The binder covered a mostly helical surface of UPF0122 protein GCWU0000282_000305 from Lachnospiraceae. This surface combined leucines and charged residues near the target's N-terminus with a nearby loop and with helical stretches toward its C-terminus. The binder was a nanobody (VHH) of 124 residues. All structures and outcomes described here were computed, and none was confirmed by experiment.

Target sequence: MEKKADILDERLRISELFDYYGVLLKEGQSKLLEAYILEDLSLSEIAETEGISRQGVHDNLKRSIKQLEEFDNKLGLIKKSEEISQIADMIGKTISTCKDESLKENVLIDLVKLENIF

Starting nanobody: EVQLVESGGGLVQPGGSLRLSCAASGRTFSIKVMGWYRQAPGKGRELVAGITKDSGFAGYADSVKGRFTISRDNAKNTLYLQMNSLRPEDTAVYYCAFKKNFGGSLSPEDFDYWGQGTLVTVSS

Residues are numbered sequentially along each chain, with no antibody numbering scheme. In the starting model, the nanobody's F57 in CDR2 and its F102 and L106 in CDR3 gathered around target L12. Its F29 in CDR1 lay against target V112 and E115, while its K65 and K100 formed salt bridges with target D40 and D89, respectively. Each candidate was made from the current lead, initially the starting design, and compared with it.

## Candidate 1: F111Y

The replacement F111Y in CDR3 was predicted to be neutral. Neither the phenylalanine nor the tyrosine made lasting contact with the target, so the added hydroxyl apparently had nothing to engage across the interface. The starting design remained the current lead.

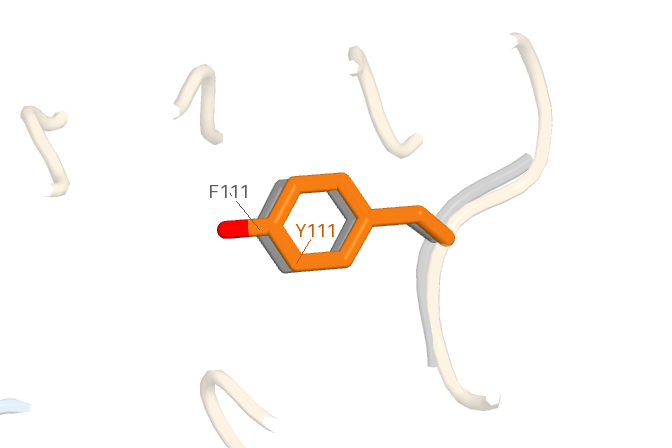
Close-up of F111Y, with no target residue near enough to be drawn; in the close-ups the old side chain is gray, the new one orange and target residues blue. Only one of the repeated predictions is pictured each time, with dashes for its possible hydrogen bonds; a bond that most other predictions lack is treated as absent in the text.

## Candidate 2: F57L

With F57L in CDR2, the candidate scored far below the current lead. The phenylalanine had rested against target R11 and L12, and with leucine the nanobody could no longer be placed reliably on the target. An aromatic ring offers a broad, flat face to both arginine and leucine side chains, and a smaller, branched group probably could not reproduce that fit. F57 was retained.

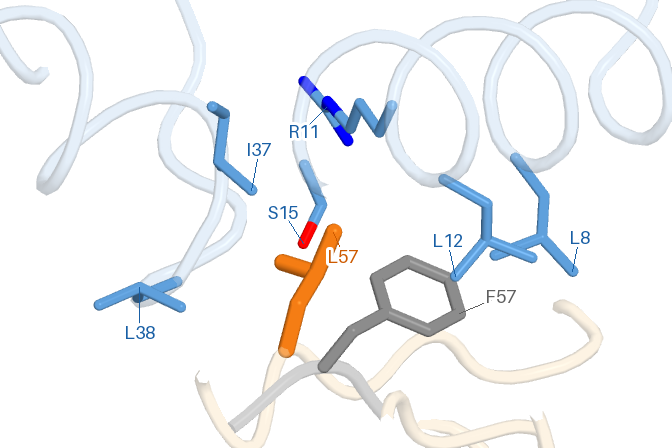
F57L with target L8, R11, L12, S15, I37 and L38.

## Candidate 3: G56F

G56F, also in CDR2, left the modelled interaction essentially unchanged. The glycine had only grazed target L38, whereas the phenylalanine settled against it. Two hydrophobic side chains are a reasonable pairing, but the added contact brought no net gain, and the replacement was not carried forward.

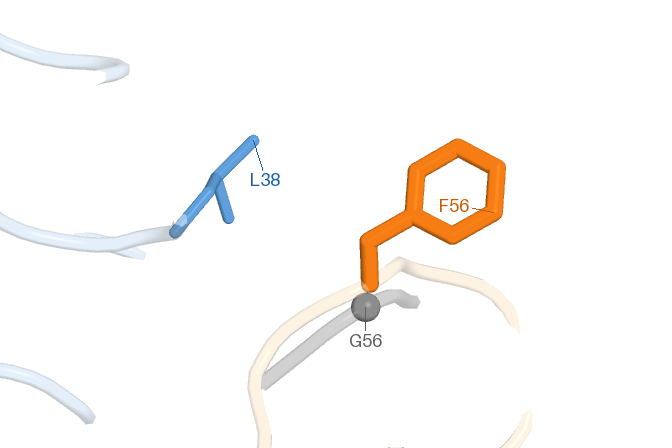
G56F beside target L38.

## Candidate 4: F57N

The calculation strongly disfavored F57N. The ring's contacts with target R11 and L12 gave way to a complex with no dependable arrangement. Asparagine is small and polar, so it presumably supplied neither the area nor the nonpolar surface that the ring had offered. The current lead stayed as it was.

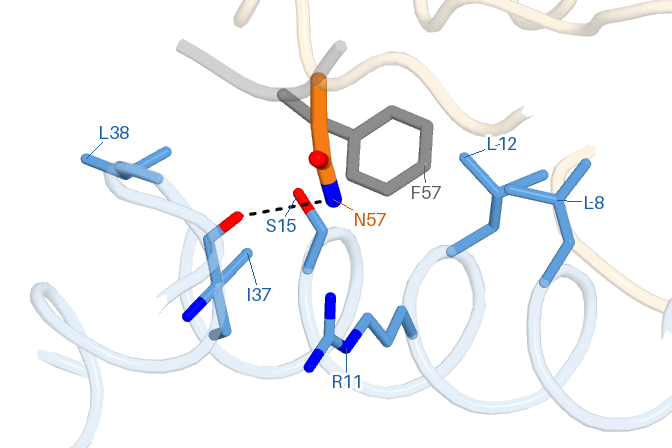
F57N with target L8, R11, L12, S15, I37 and L38.

## Candidate 5: N101R

The modelled interaction got stronger with N101R in CDR3. Arginine, like the asparagine before it, made only marginal contact with target E82, while the neighboring binder residue F102 gained a contact with target S15. A positive charge may have suited the acidic surroundings, or the loop may have settled differently. No salt bridge to E82 appeared, so the cause remained uncertain. This candidate became the current lead.

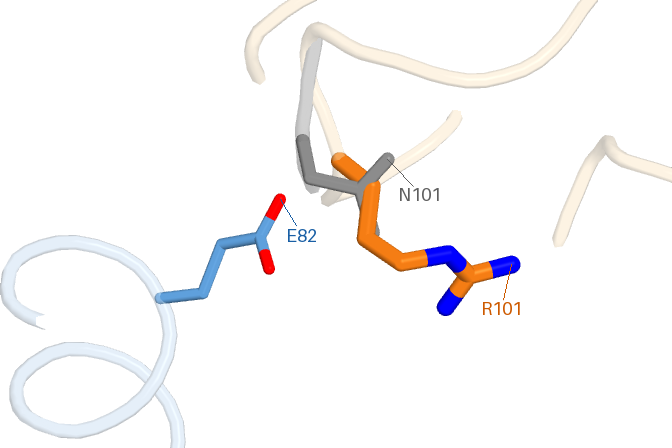
N101R near target E82.

## Candidate 6: A58T and S105G

Together, A58T in CDR2 and S105G in CDR3 were predicted to be beneficial. Threonine kept the hydrogen bond that the alanine's backbone had made to target R11. The serine had lain against target D9, whereas glycine only brushed target D9 and L12.

Elsewhere, binder V33 came to rest on target L12, and binder S55 formed a hydrogen bond to target D19. Binder F102 lost its contact with target S15, and the backbone of binder G103 lost a hydrogen bond to target E16. The pattern suggested a modest resettling of the loops, perhaps eased by glycine's flexibility, but neither replacement was tested alone. Both joined N101R in the current lead.

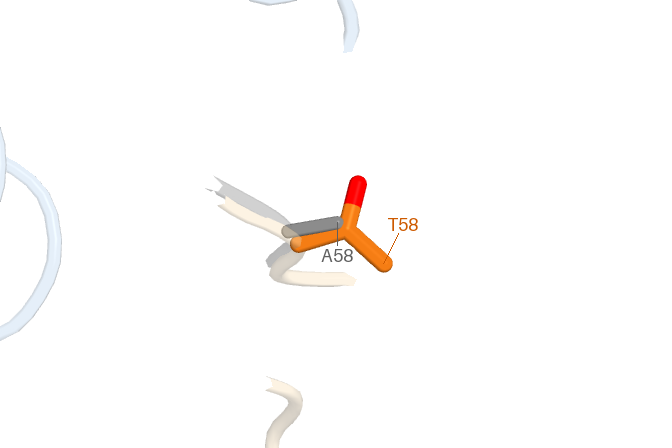
A58T, with no target residue near enough to be drawn.

## Candidate 7: V33D and F102L

Combining V33D in CDR1 with F102L in CDR3 was computed to be highly unfavorable. Both original side chains had touched target L12, and F102 had also lain along target E16. The new aspartate instead put a negative charge near E16, and the leucine met target Y20.

Binder D54 also ended up near the similarly charged target D19, and the hydrogen bonds from binder S55 and T58 disappeared. New ones from binder K32 to target S85 and from binder K53 to target N116 evidently did not compensate. Charge repulsion and poorer coverage of L12 were both plausible causes, though the blame could not be divided between the replacements. Neither was kept.

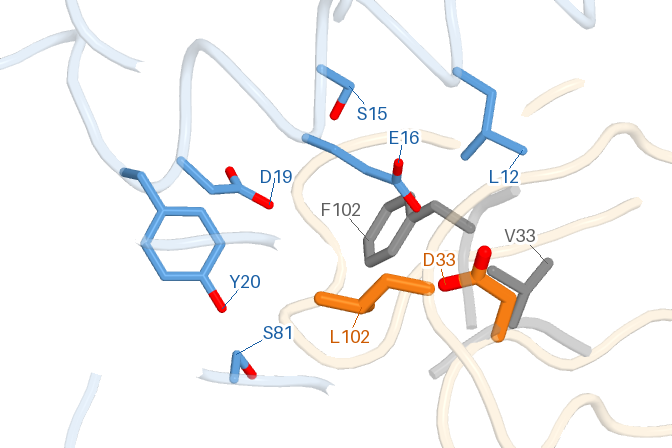
V33D and F102L with target L12, S15, E16, D19, Y20 and S81.

## Candidate 8: K32S and R101G

The candidate carrying K32S in CDR1 and R101G in CDR3 scored below the current lead. The lysine had lightly touched target S81 and E115, and serine made no consistent contact. Glycine at position 101 remained at the fringe of target E82, as arginine had been.

Binder F102 left target L12 for Y20 and I78, and binder K100 lost its salt bridge to target D89. Binder S55 still touched target D19 but without a hydrogen bond. Removing two positive charges beside an acidic surface may have unsettled the loops, although their separate effects were unknown. The pair was dropped.

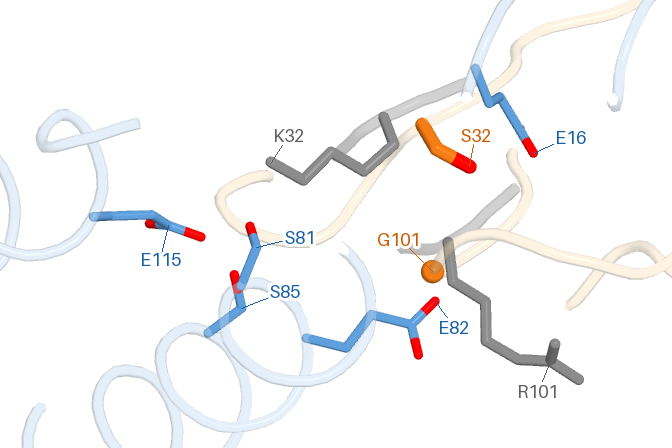
K32S and R101G with target E16, S81, E82, S85 and E115.

## Candidate 9: F57V

F57V made the modelled interaction much weaker. In the current lead, the phenylalanine covered target R11, L12 and S15; with valine, no trustworthy placement emerged. Since leucine and asparagine had fared similarly, the position seemed to need the size and shape of the ring, with hydrophobicity alone being insufficient. F57 stayed.

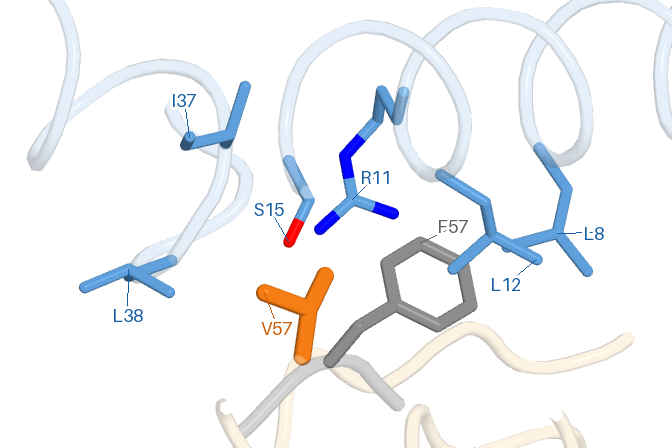
F57V with target L8, R11, L12, S15, I37 and L38.

## Candidate 10: G59D

The CDR2 replacement G59D was predicted to be severely deleterious. Glycine had sat in faint contact with target L8 and R11, and the aspartate variant yielded no reliable complex. Although a carboxylate can pair with arginine, there may have been no room for it here, or it may have been forced against the nonpolar L8. The glycine was retained.

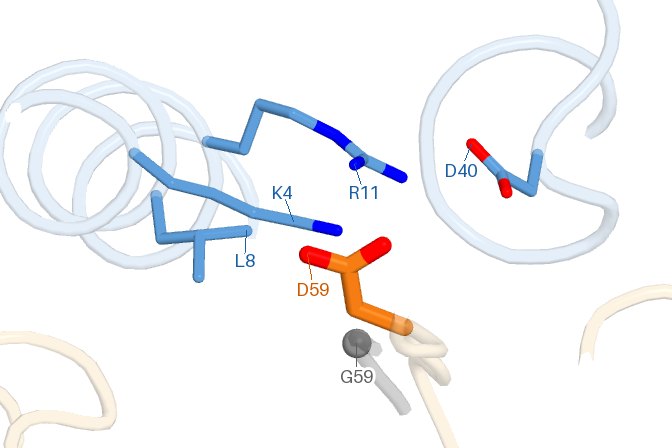
G59D with target K4, L8, R11 and D40.

## Candidate 11: S55N

S55N in CDR2 scored about level with the current lead. Serine had formed a hydrogen bond to target D19, whereas asparagine bonded to both the backbone and the side chain of target S15. One polar arrangement apparently substituted for another, which suggested that the bond to D19 was not indispensable. The current lead kept its serine.

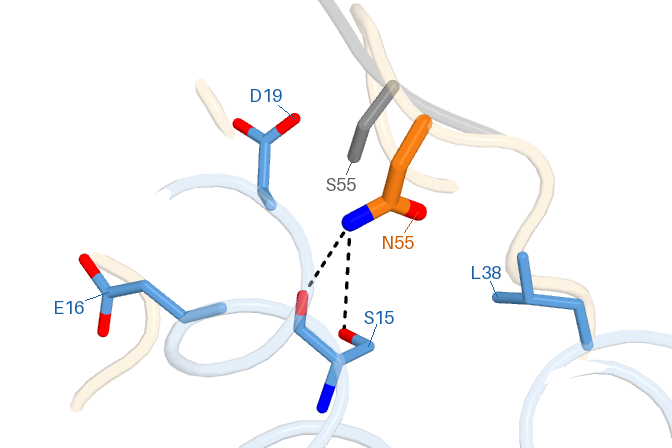
S55N with target S15, E16, D19 and L38.

## Candidate 12: K100R

K100R in CDR3 was disfavored by the calculation. Arginine preserved the lysine's salt bridge with target D89, but the hydrogen bond between binder S55 and target D19 was lost. The bulkier charged group may have nudged the nanobody, although the local contacts did not explain the decline. Lysine was kept.

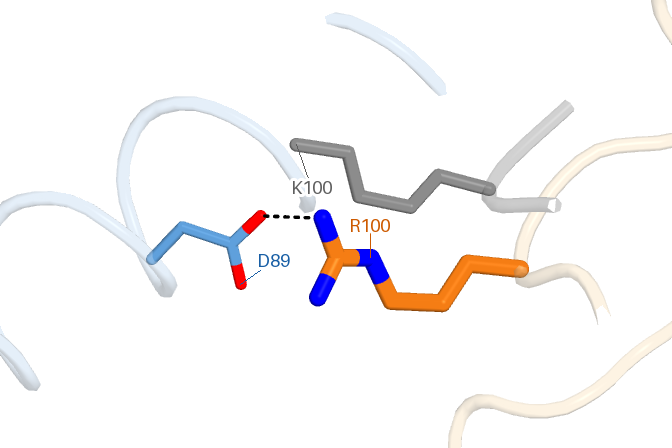
K100R beside target D89.

## Candidate 13: K32S and G105F

The modelled interaction became far weaker when K32S in CDR1 was paired with G105F in CDR3. Serine again gave up the lysine's light contacts with target S81 and E115. Phenylalanine pressed against target D9, where glycine had only skimmed D9 and L12.

Binder F102 lost target L12, binder S55 lost its hydrogen bond to target D19, and binder K65 came near the positively charged target K4. A large ring beside an aspartate could have displaced CDR3, but K32S, never tested alone, might also have contributed. The current lead was unchanged.

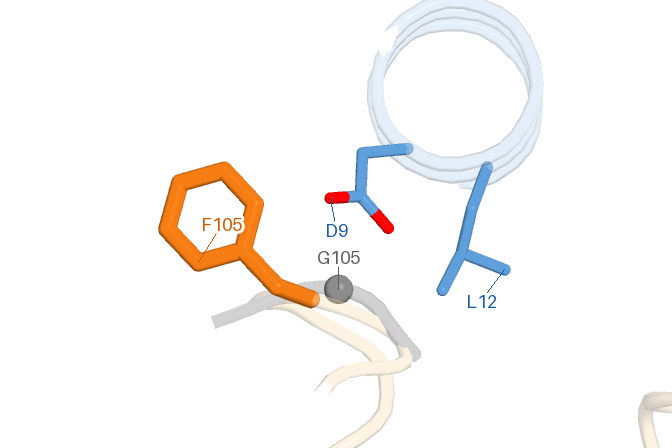
G105F with target D9 and L12.

## Candidate 14: F57L and F111Y

F57L in CDR2 together with F111Y in CDR3 scored far below the current lead. F57 had covered target R11, L12 and S15, while F111 had made no regular contact, and the double variant could not be positioned with confidence. In the starting design, F57L alone had produced a similar result and F111Y had been neutral, so loss of the ring at position 57 was the likely cause. Neither replacement was adopted.

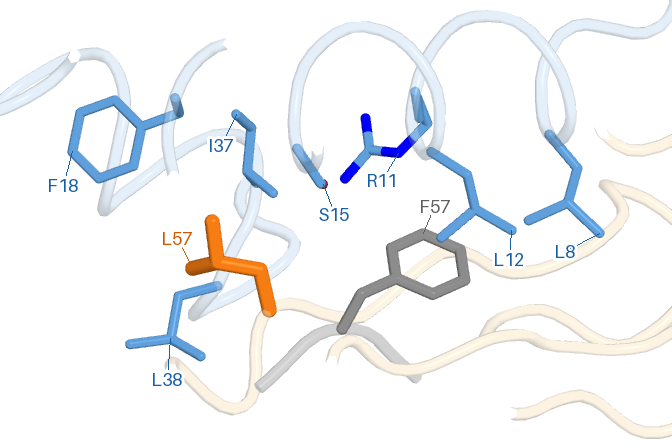
F57L with target L8, R11, L12, S15, F18, I37 and L38.

## Candidate 15: F29Y and S107Y

The pairing of F29Y in CDR1 and S107Y in CDR3 was computed to be unfavorable. F29 had nestled against target A88, V112 and E115, but tyrosine retained only V112. At position 107, where serine had scarcely reached target D9, tyrosine lay against D9 and formed hydrogen bonds to it and to target D6. Binder S55 lost its bond to target D19.

The hydroxyl at position 29 may have suited that partly nonpolar site poorly, or the larger residue at 107 may have strained the fit. The added hydrogen bonds did not yield a net gain, and both replacements were set aside.

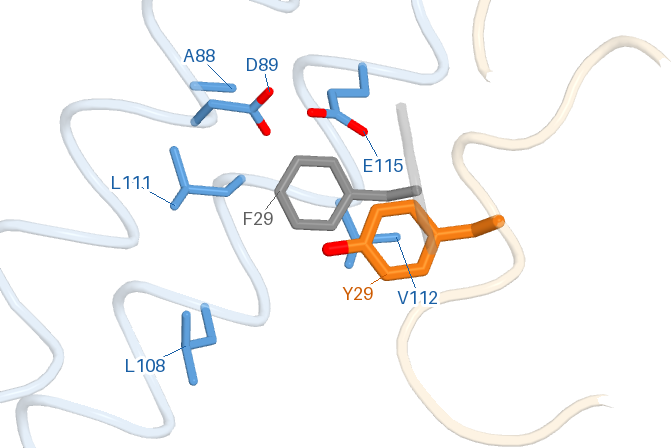
F29Y with target A88, D89, L108, L111, V112 and E115.

## Candidate 16: F102P

With F102P in CDR3, the modelled interaction got weaker. Phenylalanine had spanned target L12 and E16, whereas proline met target I78 and E82, and the nanobody changed its position on the target. Binder R27 gained contact with target L108, and binder S30 touched target E115 and bonded to it through its backbone. Meanwhile, binder V33 left target L12 and binder S55 lost its bond to target D19. Removing the ring and constraining the backbone probably loosened the hold around L12. F102 was retained.

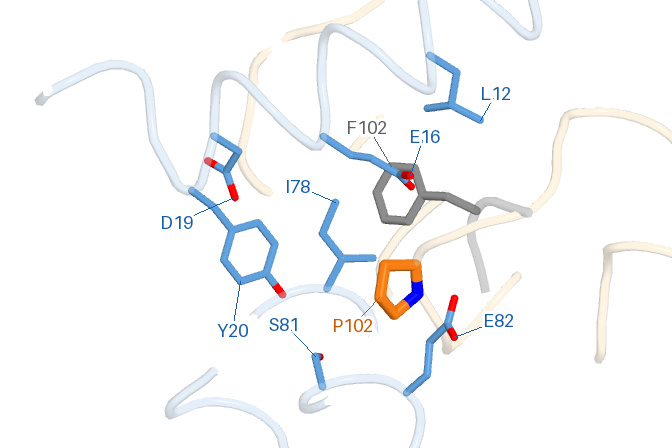
F102P with target L12, E16, D19, Y20, I78, S81 and E82.

## The final design and the target's preferences

The best design overall was candidate 6, carrying A58T, N101R and S105G. It scored far above the starting design, and its predicted interface was moderately confident.

Final nanobody: EVQLVESGGGLVQPGGSLRLSCAASGRTFSIKVMGWYRQAPGKGRELVAGITKDSGFTGYADSVKGRFTISRDNAKNTLYLQMNSLRPEDTAVYYCAFKKRFGGGLSPEDFDYWGQGTLVTVSS

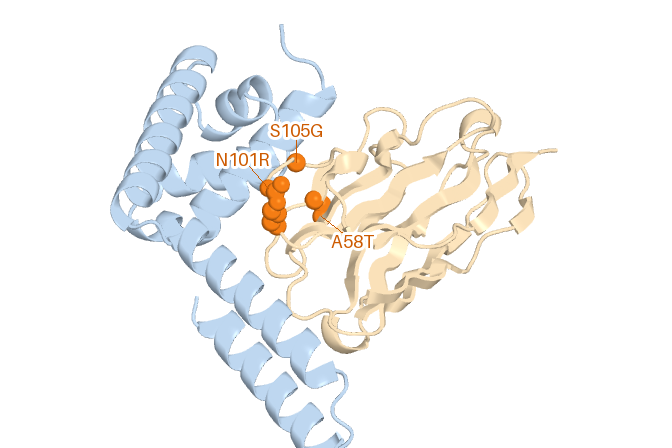
The whole final complex, with the target pale blue, the binder pale orange and the side chains that differ from the start shown as orange spheres.

The predictions favored a hydrophobic cluster around target L12, built from binder V33, F57, F102 and L106. The clearest preference was for phenylalanine at position 57, against target R11, L12 and S15. Phenylalanine was also favored over proline at 102. Binder F29 provided a separate nonpolar contact at target A88, V112 and E115, although it was never varied alone.

Around this core, the favored design had backbone hydrogen bonds from binder T58 to target R11 and from binder L106 to target D9. Salt bridges joined binder D62, K65 and K100 to target K4, D40 and D89, respectively. The calculation preferred lysine to arginine at binder position 100 and arginine to asparagine at 101, and it accepted either serine or asparagine at 55.

The predictions argued against smaller nonaromatic residues at binder position 57 and against aspartate in place of G59. More tentatively, because the evidence came from paired replacements, they disfavored a negative charge near target E16, removal of the positive charges at binder positions 32 and 101, and a bulky residue at 105. Added contacts at the margins brought no predicted gain, and candidates that uncovered part of target L12 consistently scored lower.